The target is a 4Fe-4S binding protein from Clostridia.

Target sequence: MAFLIDSDKCIGCGACAFVCLFDVPVPTDENKLKYIIDIKNCLGCGQCEDVCPNNAIFPAPGHKRIAKVFIDQDKCIGCSICARVCVTKAPQGKVREPFTIDQSKCIQCGLCAAKCKHEAIIVEYLD

Starting nanobody, numbered sequentially along the chain: QVQLVESGGGLVQAGGSLRLSCAASGNLHHYSIWGWYRQTPGSQRELVATIRLVLNVEAGNTNYVDSVKGRFTISGDNAKNTVYLQMSSLKPEDTAVYYCNLVNRNGYYGRRYHYWGQGTQVTVSS

Predicted complex (target, then binder):
Amino acid sequence: MAFLIDSDKCIGCGACAFVCLFDVPVPTDENKLKYIIDIKNCLGCGQCEDVCPNNAIFPAPGHKRIAKVFIDQDKCIGCSICARVCVTKAPQGKVREPFTIDQSKCIQCGLCAAKCKHEAIIVEYLD
Amino acid sequence: QVQLVESGGGLVQAGGSLRLSCAASGNLHHYSIWGWYRQTPGSQRELVATIRLVLNVEAGNTNYVDSVKGRFTISGDNAKNTVYLQMSSLKPEDTAVYYCNLVNRNGYYGRRYHYWGQGTQVTVSS
């Protein structure tokens, strides 16, 4: 599950690397002429596609973007890590109680799911 | 229909400061990613800084290219639909046309909208 960079369209600006919360896009060499996505580490959120100024980024065949991120109330122990790492402050709750995600603030990046050590955060992808 | 208007460019001596502004005309949805880019003749456009802004959240999440960290500050004013780039300790290599970029979304199923400004020249003399 990944996004890809069309090297013919890539202008080497680095925008994808700046918006990626997982540091996945990297330059192909030290001169930063082009960028590439290491598909093994990509969660498929699509933030890089959104920001690309030259439309060089597209989903791999069969990949759909993250559509929804939410918390399984039965698994969540209320450690608050999701609220601390979220760039939009979408997780809400009190420590030692299950958290919920305010869907109006969530940008579907998946960072909270990657940081949750109790696997309480569910990521759904578009059809 | 959003239009971006940049301002604040100009000529400045090395070591000087400039403040760029980018104002969006029209109504924005709750979530915005703003970026400042720069480009010199014969080179590709380079990202300088980004800020994520959510309505009713005071602080934005910011990122900078290494060459401007500690010298440039991106900030936003949600009430004015405006972002700023405060540039300090300017160097001749900062000379470029600076462009504002905006991505605006309404929720996780909402349509995203992309906008570019026309650019403003920054020239740093040695």

All structures and binding effects described here are predictions from computer models of the interface, not measurements.

The first variant changes Y to I at position 108 and Y to W at position 109 in the binder's CDR3. Y108 rests against target A67, K68, Q103 and Q108, while Y109 grazes A67 and L126. Following these changes, the complex shows essentially unchanged predicted binding, and the starting design remains the reference. I108 retains only A67 and Q108, while W109 packs more fully against A67 and L126, so losses and gains may cancel.

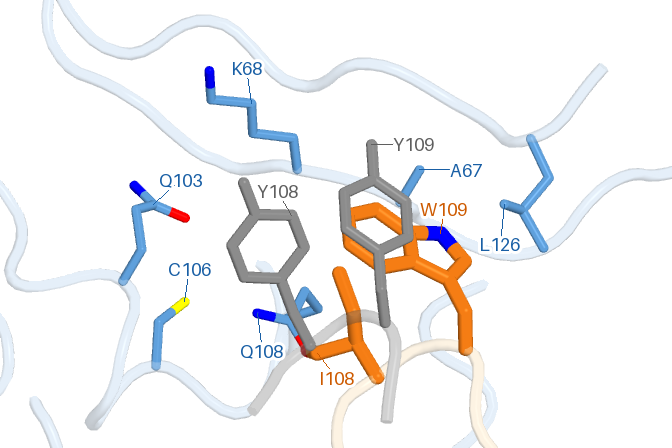
Y to I at 108 and Y to W at 109 near target A67, Q108 and L126, with old side chains gray, new ones orange and target residues blue. In every panel, a dashed line is a polar contact in that particular model; the text counts only contacts that most of the models share.

The next change is H to R at position 114 in CDR3, where histidine lies against target D50 and hydrogen-bonds to its backbone. Here the substitution raises predicted binding and becomes the reference. R114 hydrogen-bonds to target N55 and the backbone of C52, although binder R52 and N63 lose their hydrogen bonds. Arginine's reach and hydrogen-bond donors probably suit this site beside acidic residues.

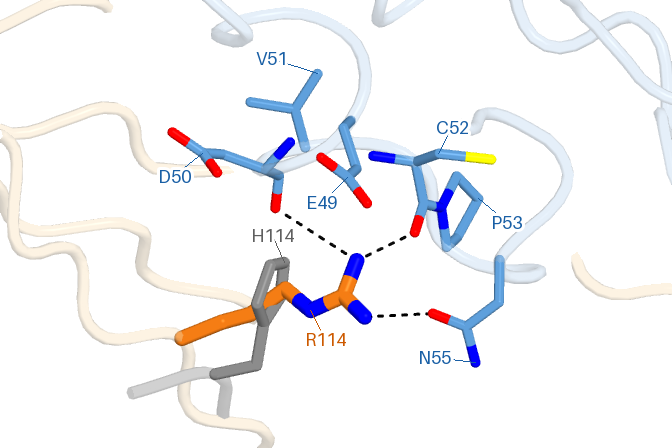
H to R at 114, with target D50, C52 and N55.

G to V at position 107 is paired with Y to F at position 109. The glycine backbone hydrogen-bonds to target Q108, and the tyrosine brushes A67. For predicted binding, the pair is inconsequential and is not retained. V107 preserves the backbone bond and F109 makes no lasting contact. Hydrogen bonds gained by binder R52, N63 and R105 bring no evident benefit.

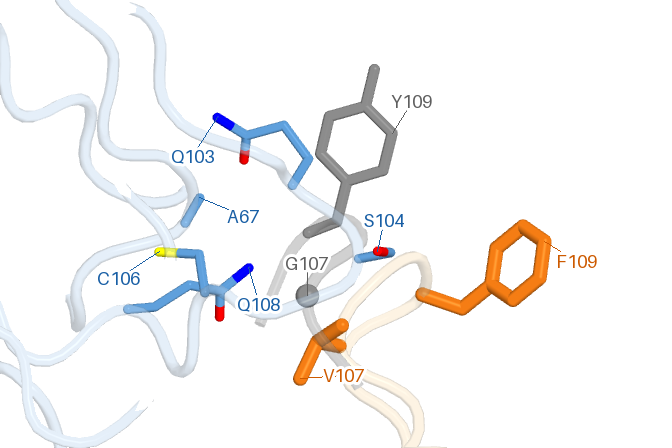
G to V at 107 and Y to F at 109, near target A67 and Q108.

R to K at position 105 in CDR3 is combined with Y to F at position 109. R105 forms a salt bridge with target D50, packs against I107 and bonds to its backbone, but lies near the like-charged R65. Y109 grazes A67. Following these changes, the modelled complex shows impaired binding, and the reference stands. F109 settles against A67 and L126, but K105 loses arginine's favorable contacts while remaining near R65, a likely source of the decline.

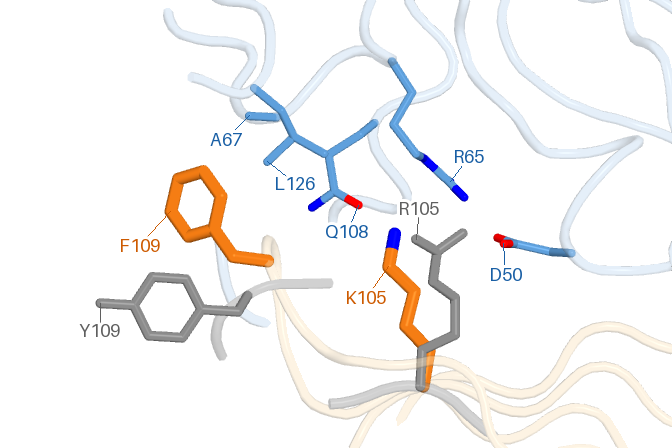
R to K at 105 and Y to F at 109 near target D50, R65 and A67, with the old binder laid onto the new pose.

Another variant changes G to Y at position 107 and Y to H at position 109, where the reference has its backbone bond to target Q108 and light contact with A67. Here the changes lower predicted binding and are dropped. Y107 only skims Q103, S104 and Q108, and H109 finds no stable partner. Losing both the backbone bond and binder R105's salt bridge may explain the result.

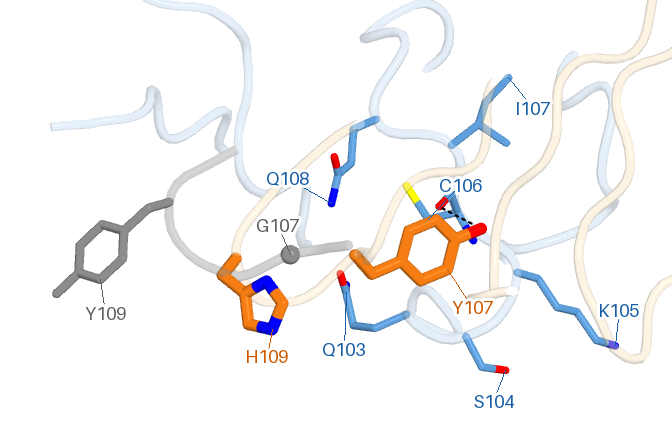
G to Y at 107 and Y to H at 109 near target Q103, S104 and Q108, with the old binder laid onto the new pose.

Y to H at position 109 next accompanies R to E at position 114. Y109 lightly touches target A67, while R114 bonds to N55 and the C52 backbone. For predicted binding, this combination is very harmful and is discarded. The model cannot place the binder with confidence. Glutamate cannot replace arginine's hydrogen-bond donors and may be repelled by target E49 and D50, although H109 could also contribute.

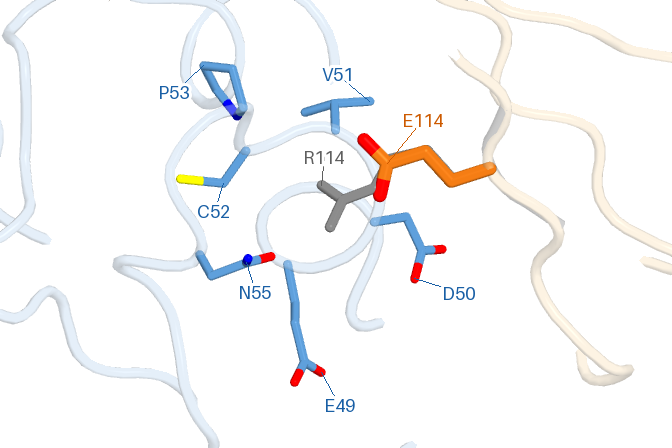
R to E at 114 near target E49, D50 and N55, with the variant laid onto the earlier pose.

R to D at position 105 comes with Y to P at position 109. The arginine engages target D50 and I107 close to R65, and the tyrosine grazes A67. Following these changes, the complex shows greatly improved predicted binding, and both enter the reference. D105 has no persistent contact and P109 merely brushes A67 and Q108, but binder V54 now meets target T88 and R112 bonds to the I107 backbone. Relief of repulsion from R65, or a loop stiffened by proline, could be responsible, but the two cannot be separated.

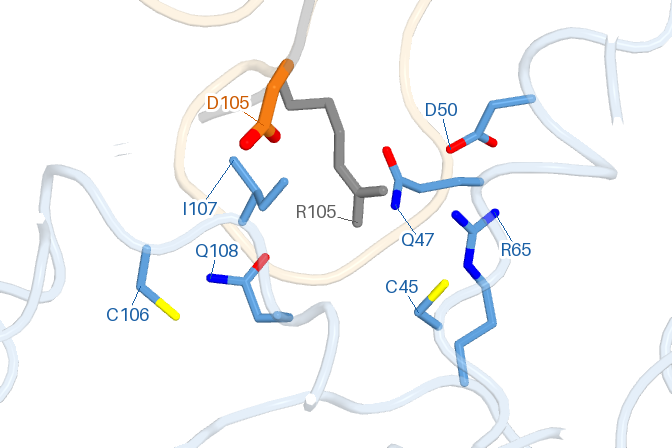
R to D at 105, with target D50, R65 and I107.

In CDR2, T to D at position 50 is paired with V to Y at position 57. T50 rests against target F18, and V57 against K89. Here the changes sharply lower predicted binding and are not kept. No reliable pose emerges. A charged aspartate against the nonpolar F18 ring is a plausible liability, though the bulk of Y57 may also matter.

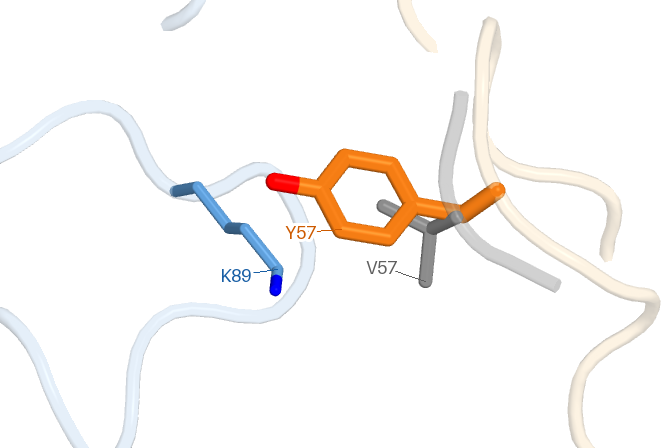
V to Y at 57 near target K89, with the variant laid onto the earlier pose.

G to K at position 107 and R to K at position 111 alter CDR3, where G107 now has no regular target contact and R111 skims R65. For predicted binding, these changes are harmful, leaving the reference in place. The lysines contact the target much as their predecessors do, while binder I33 loses its packing against F18. The local contacts do not explain the decline.

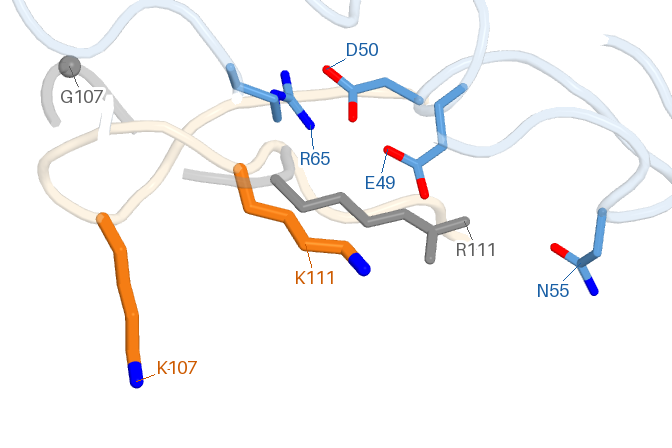
G to K at 107 and R to K at 111, near target D50 and R65.

P to D at position 109 is combined with G to L at position 110. The proline lightly touches target A67 and Q108, and the glycine R65. Following these changes, the modelled complex shows severely impaired binding, and neither is retained. L110 packs against A67 and Q108, but D109 has no stable contact and binder I33 again loses F18. Replacing proline and glycine together may disturb a loop shape that matters more than the added packing.

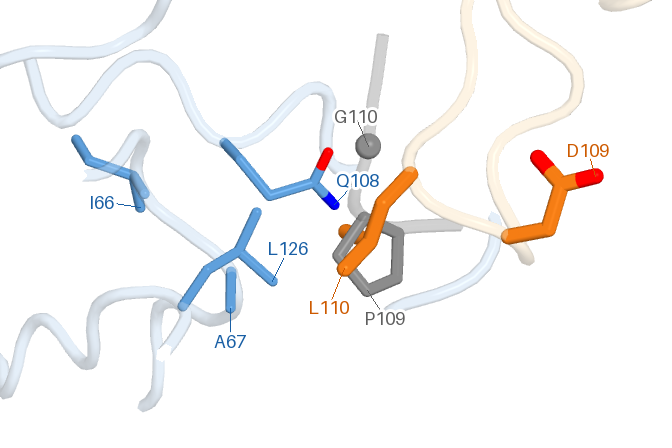
P to D at 109 and G to L at 110, near target A67 and Q108.

T to L at position 50 accompanies D to Q at position 105. T50 lies against target F18, while D105 has no consistent partner. Here the changes raise predicted binding, and both join the reference. L50 covers A15 as well as F18, and Q105 brushes C106, I107 and Q108. Binder H29 gains packing against target K105, while L47 loses A15 and V54 loses T88. Leucine plausibly suits this nonpolar helical surface, although its contribution is not isolated.

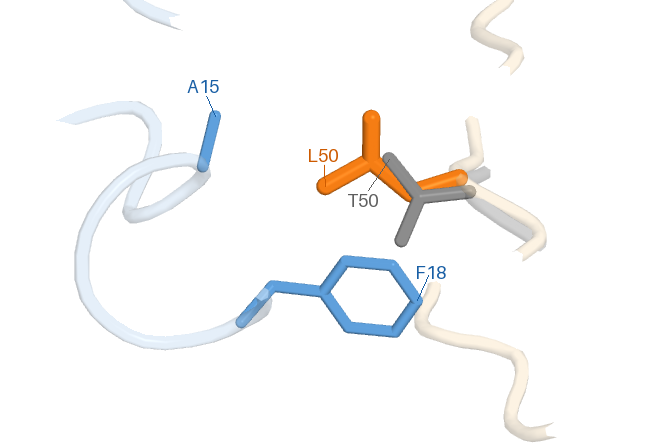
T to L at 50, with target A15 and F18.

I to W at position 33 alters a CDR1 residue that packs against target F18 and V19. For predicted binding, this single change is very harmful and is rejected. W33 contacts V19, D50 and V51 as the pose shifts, and binder H29 and H30 lose contacts with target S104, K105 and T88. Tryptophan appears too large for the space that isoleucine fills.

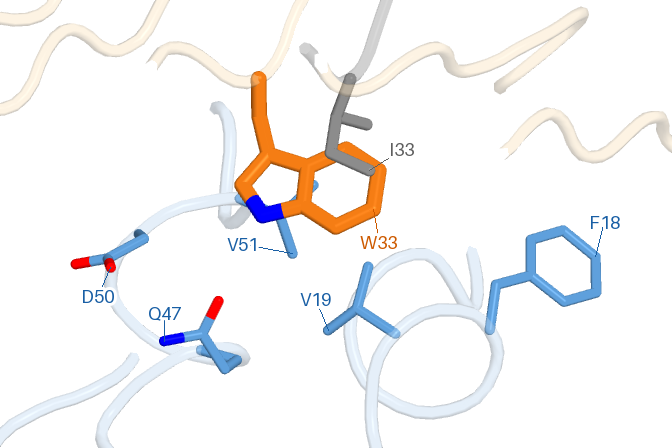
I to W at 33, with target F18, V19, D50 and V51.

I to Q at position 33 is paired with R to E at position 114. I33 sits against target F18 and V19. In the current reference, R114 bonds to N55 and the backbones of E49, D50 and C52. Following these changes, the complex shows greatly impaired predicted binding, and the reference is kept. In a shifted pose, Q33 packs only against V51 and E114 only against N55. Lost nonpolar packing and lost hydrogen bonds may both contribute.

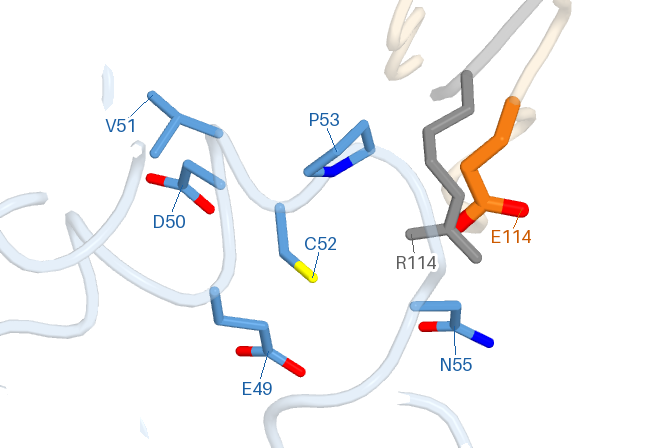
R to E at 114, with target E49, D50, C52 and N55.

Y to F at position 31 in CDR1 is combined with R to E at position 114. Y31 hydrogen-bonds to target Q47 and packs against T88 and I107, while R114 holds the segment from E49 to N55. Here the pair strongly lowers predicted binding and is set aside. The pose shifts, and F31, lacking the hydroxyl, keeps its packing but loses Q47. E114 only grazes C52, P53 and N55. Its presence in several very poor variants implicates the charge reversal, though it is never tested alone.

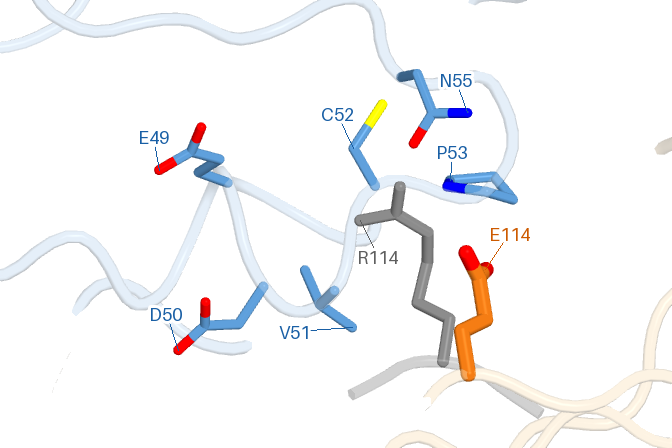
R to E at 114, beside target C52, P53 and N55.

H to Y at position 29 in CDR1 comes with R to F at position 52 in CDR2. H29 bonds to the target S104 backbone and rests against K105, while R52 packs against F18 and bonds to its backbone. For predicted binding, these changes are very harmful and are not adopted. Y29 has no lasting contact, F52 moves to V19, and binder I33 and N61 lose F18. The aromatic replacements seem unable to compensate for the lost backbone bonds.

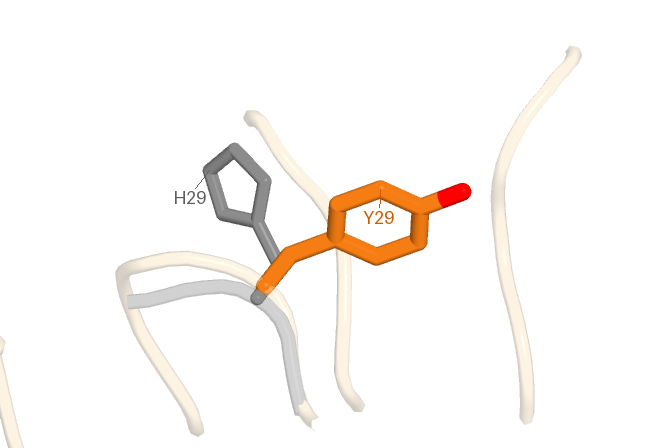
H to Y at 29, with the old binder laid onto the new pose and no target residue near enough to draw.

The best design carries T to L at position 50, R to Q at 105, Y to P at 109 and H to R at 114. It is predicted to bind far better than the starting nanobody, with a confidently modelled interface.

Final sequence: QVQLVESGGGLVQAGGSLRLSCAASGNLHHYSIWGWYRQTPGSQRELVALIRLVLNVEAGNTNYVDSVKGRFTISGDNAKNTVYLQMSSLKPEDTAVYYCNLVNQNGYPGRRYRYWGQGTQVTVSS

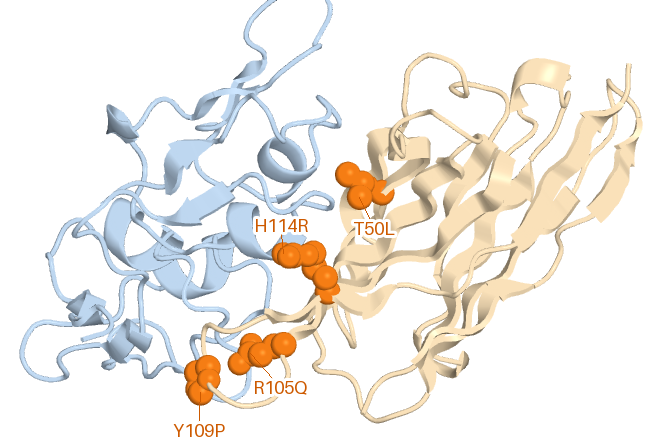
The whole final complex, with the target pale blue, the binder pale orange and side chains differing from the start as orange spheres.

The predictions favor a binder that covers target A15, F18 and V19 with medium-sized aliphatic side chains, I33 and L50, supported by R52 bonding to the F18 backbone. Along the target segment from E49 to N55, they favor positively charged hydrogen-bond donors: binder R114, whose benefit is shown by a single change, and R112, which pairs with D50. In CDR1, H29, H30 and Y31 engage target Q47, T88, S104, K105 and I107. In CDR3, the preferred designs have no positive charge at 105, near target R65, and have proline and glycine at 109 and 110, although these preferences come from paired changes. The predictions argue most directly against tryptophan at 33. With less certainty about the individual changes, they also disfavor acidic residues at 50 and 114, glutamine at 33, and replacements that give up the hydrogen bonds at 29, 31 and 52.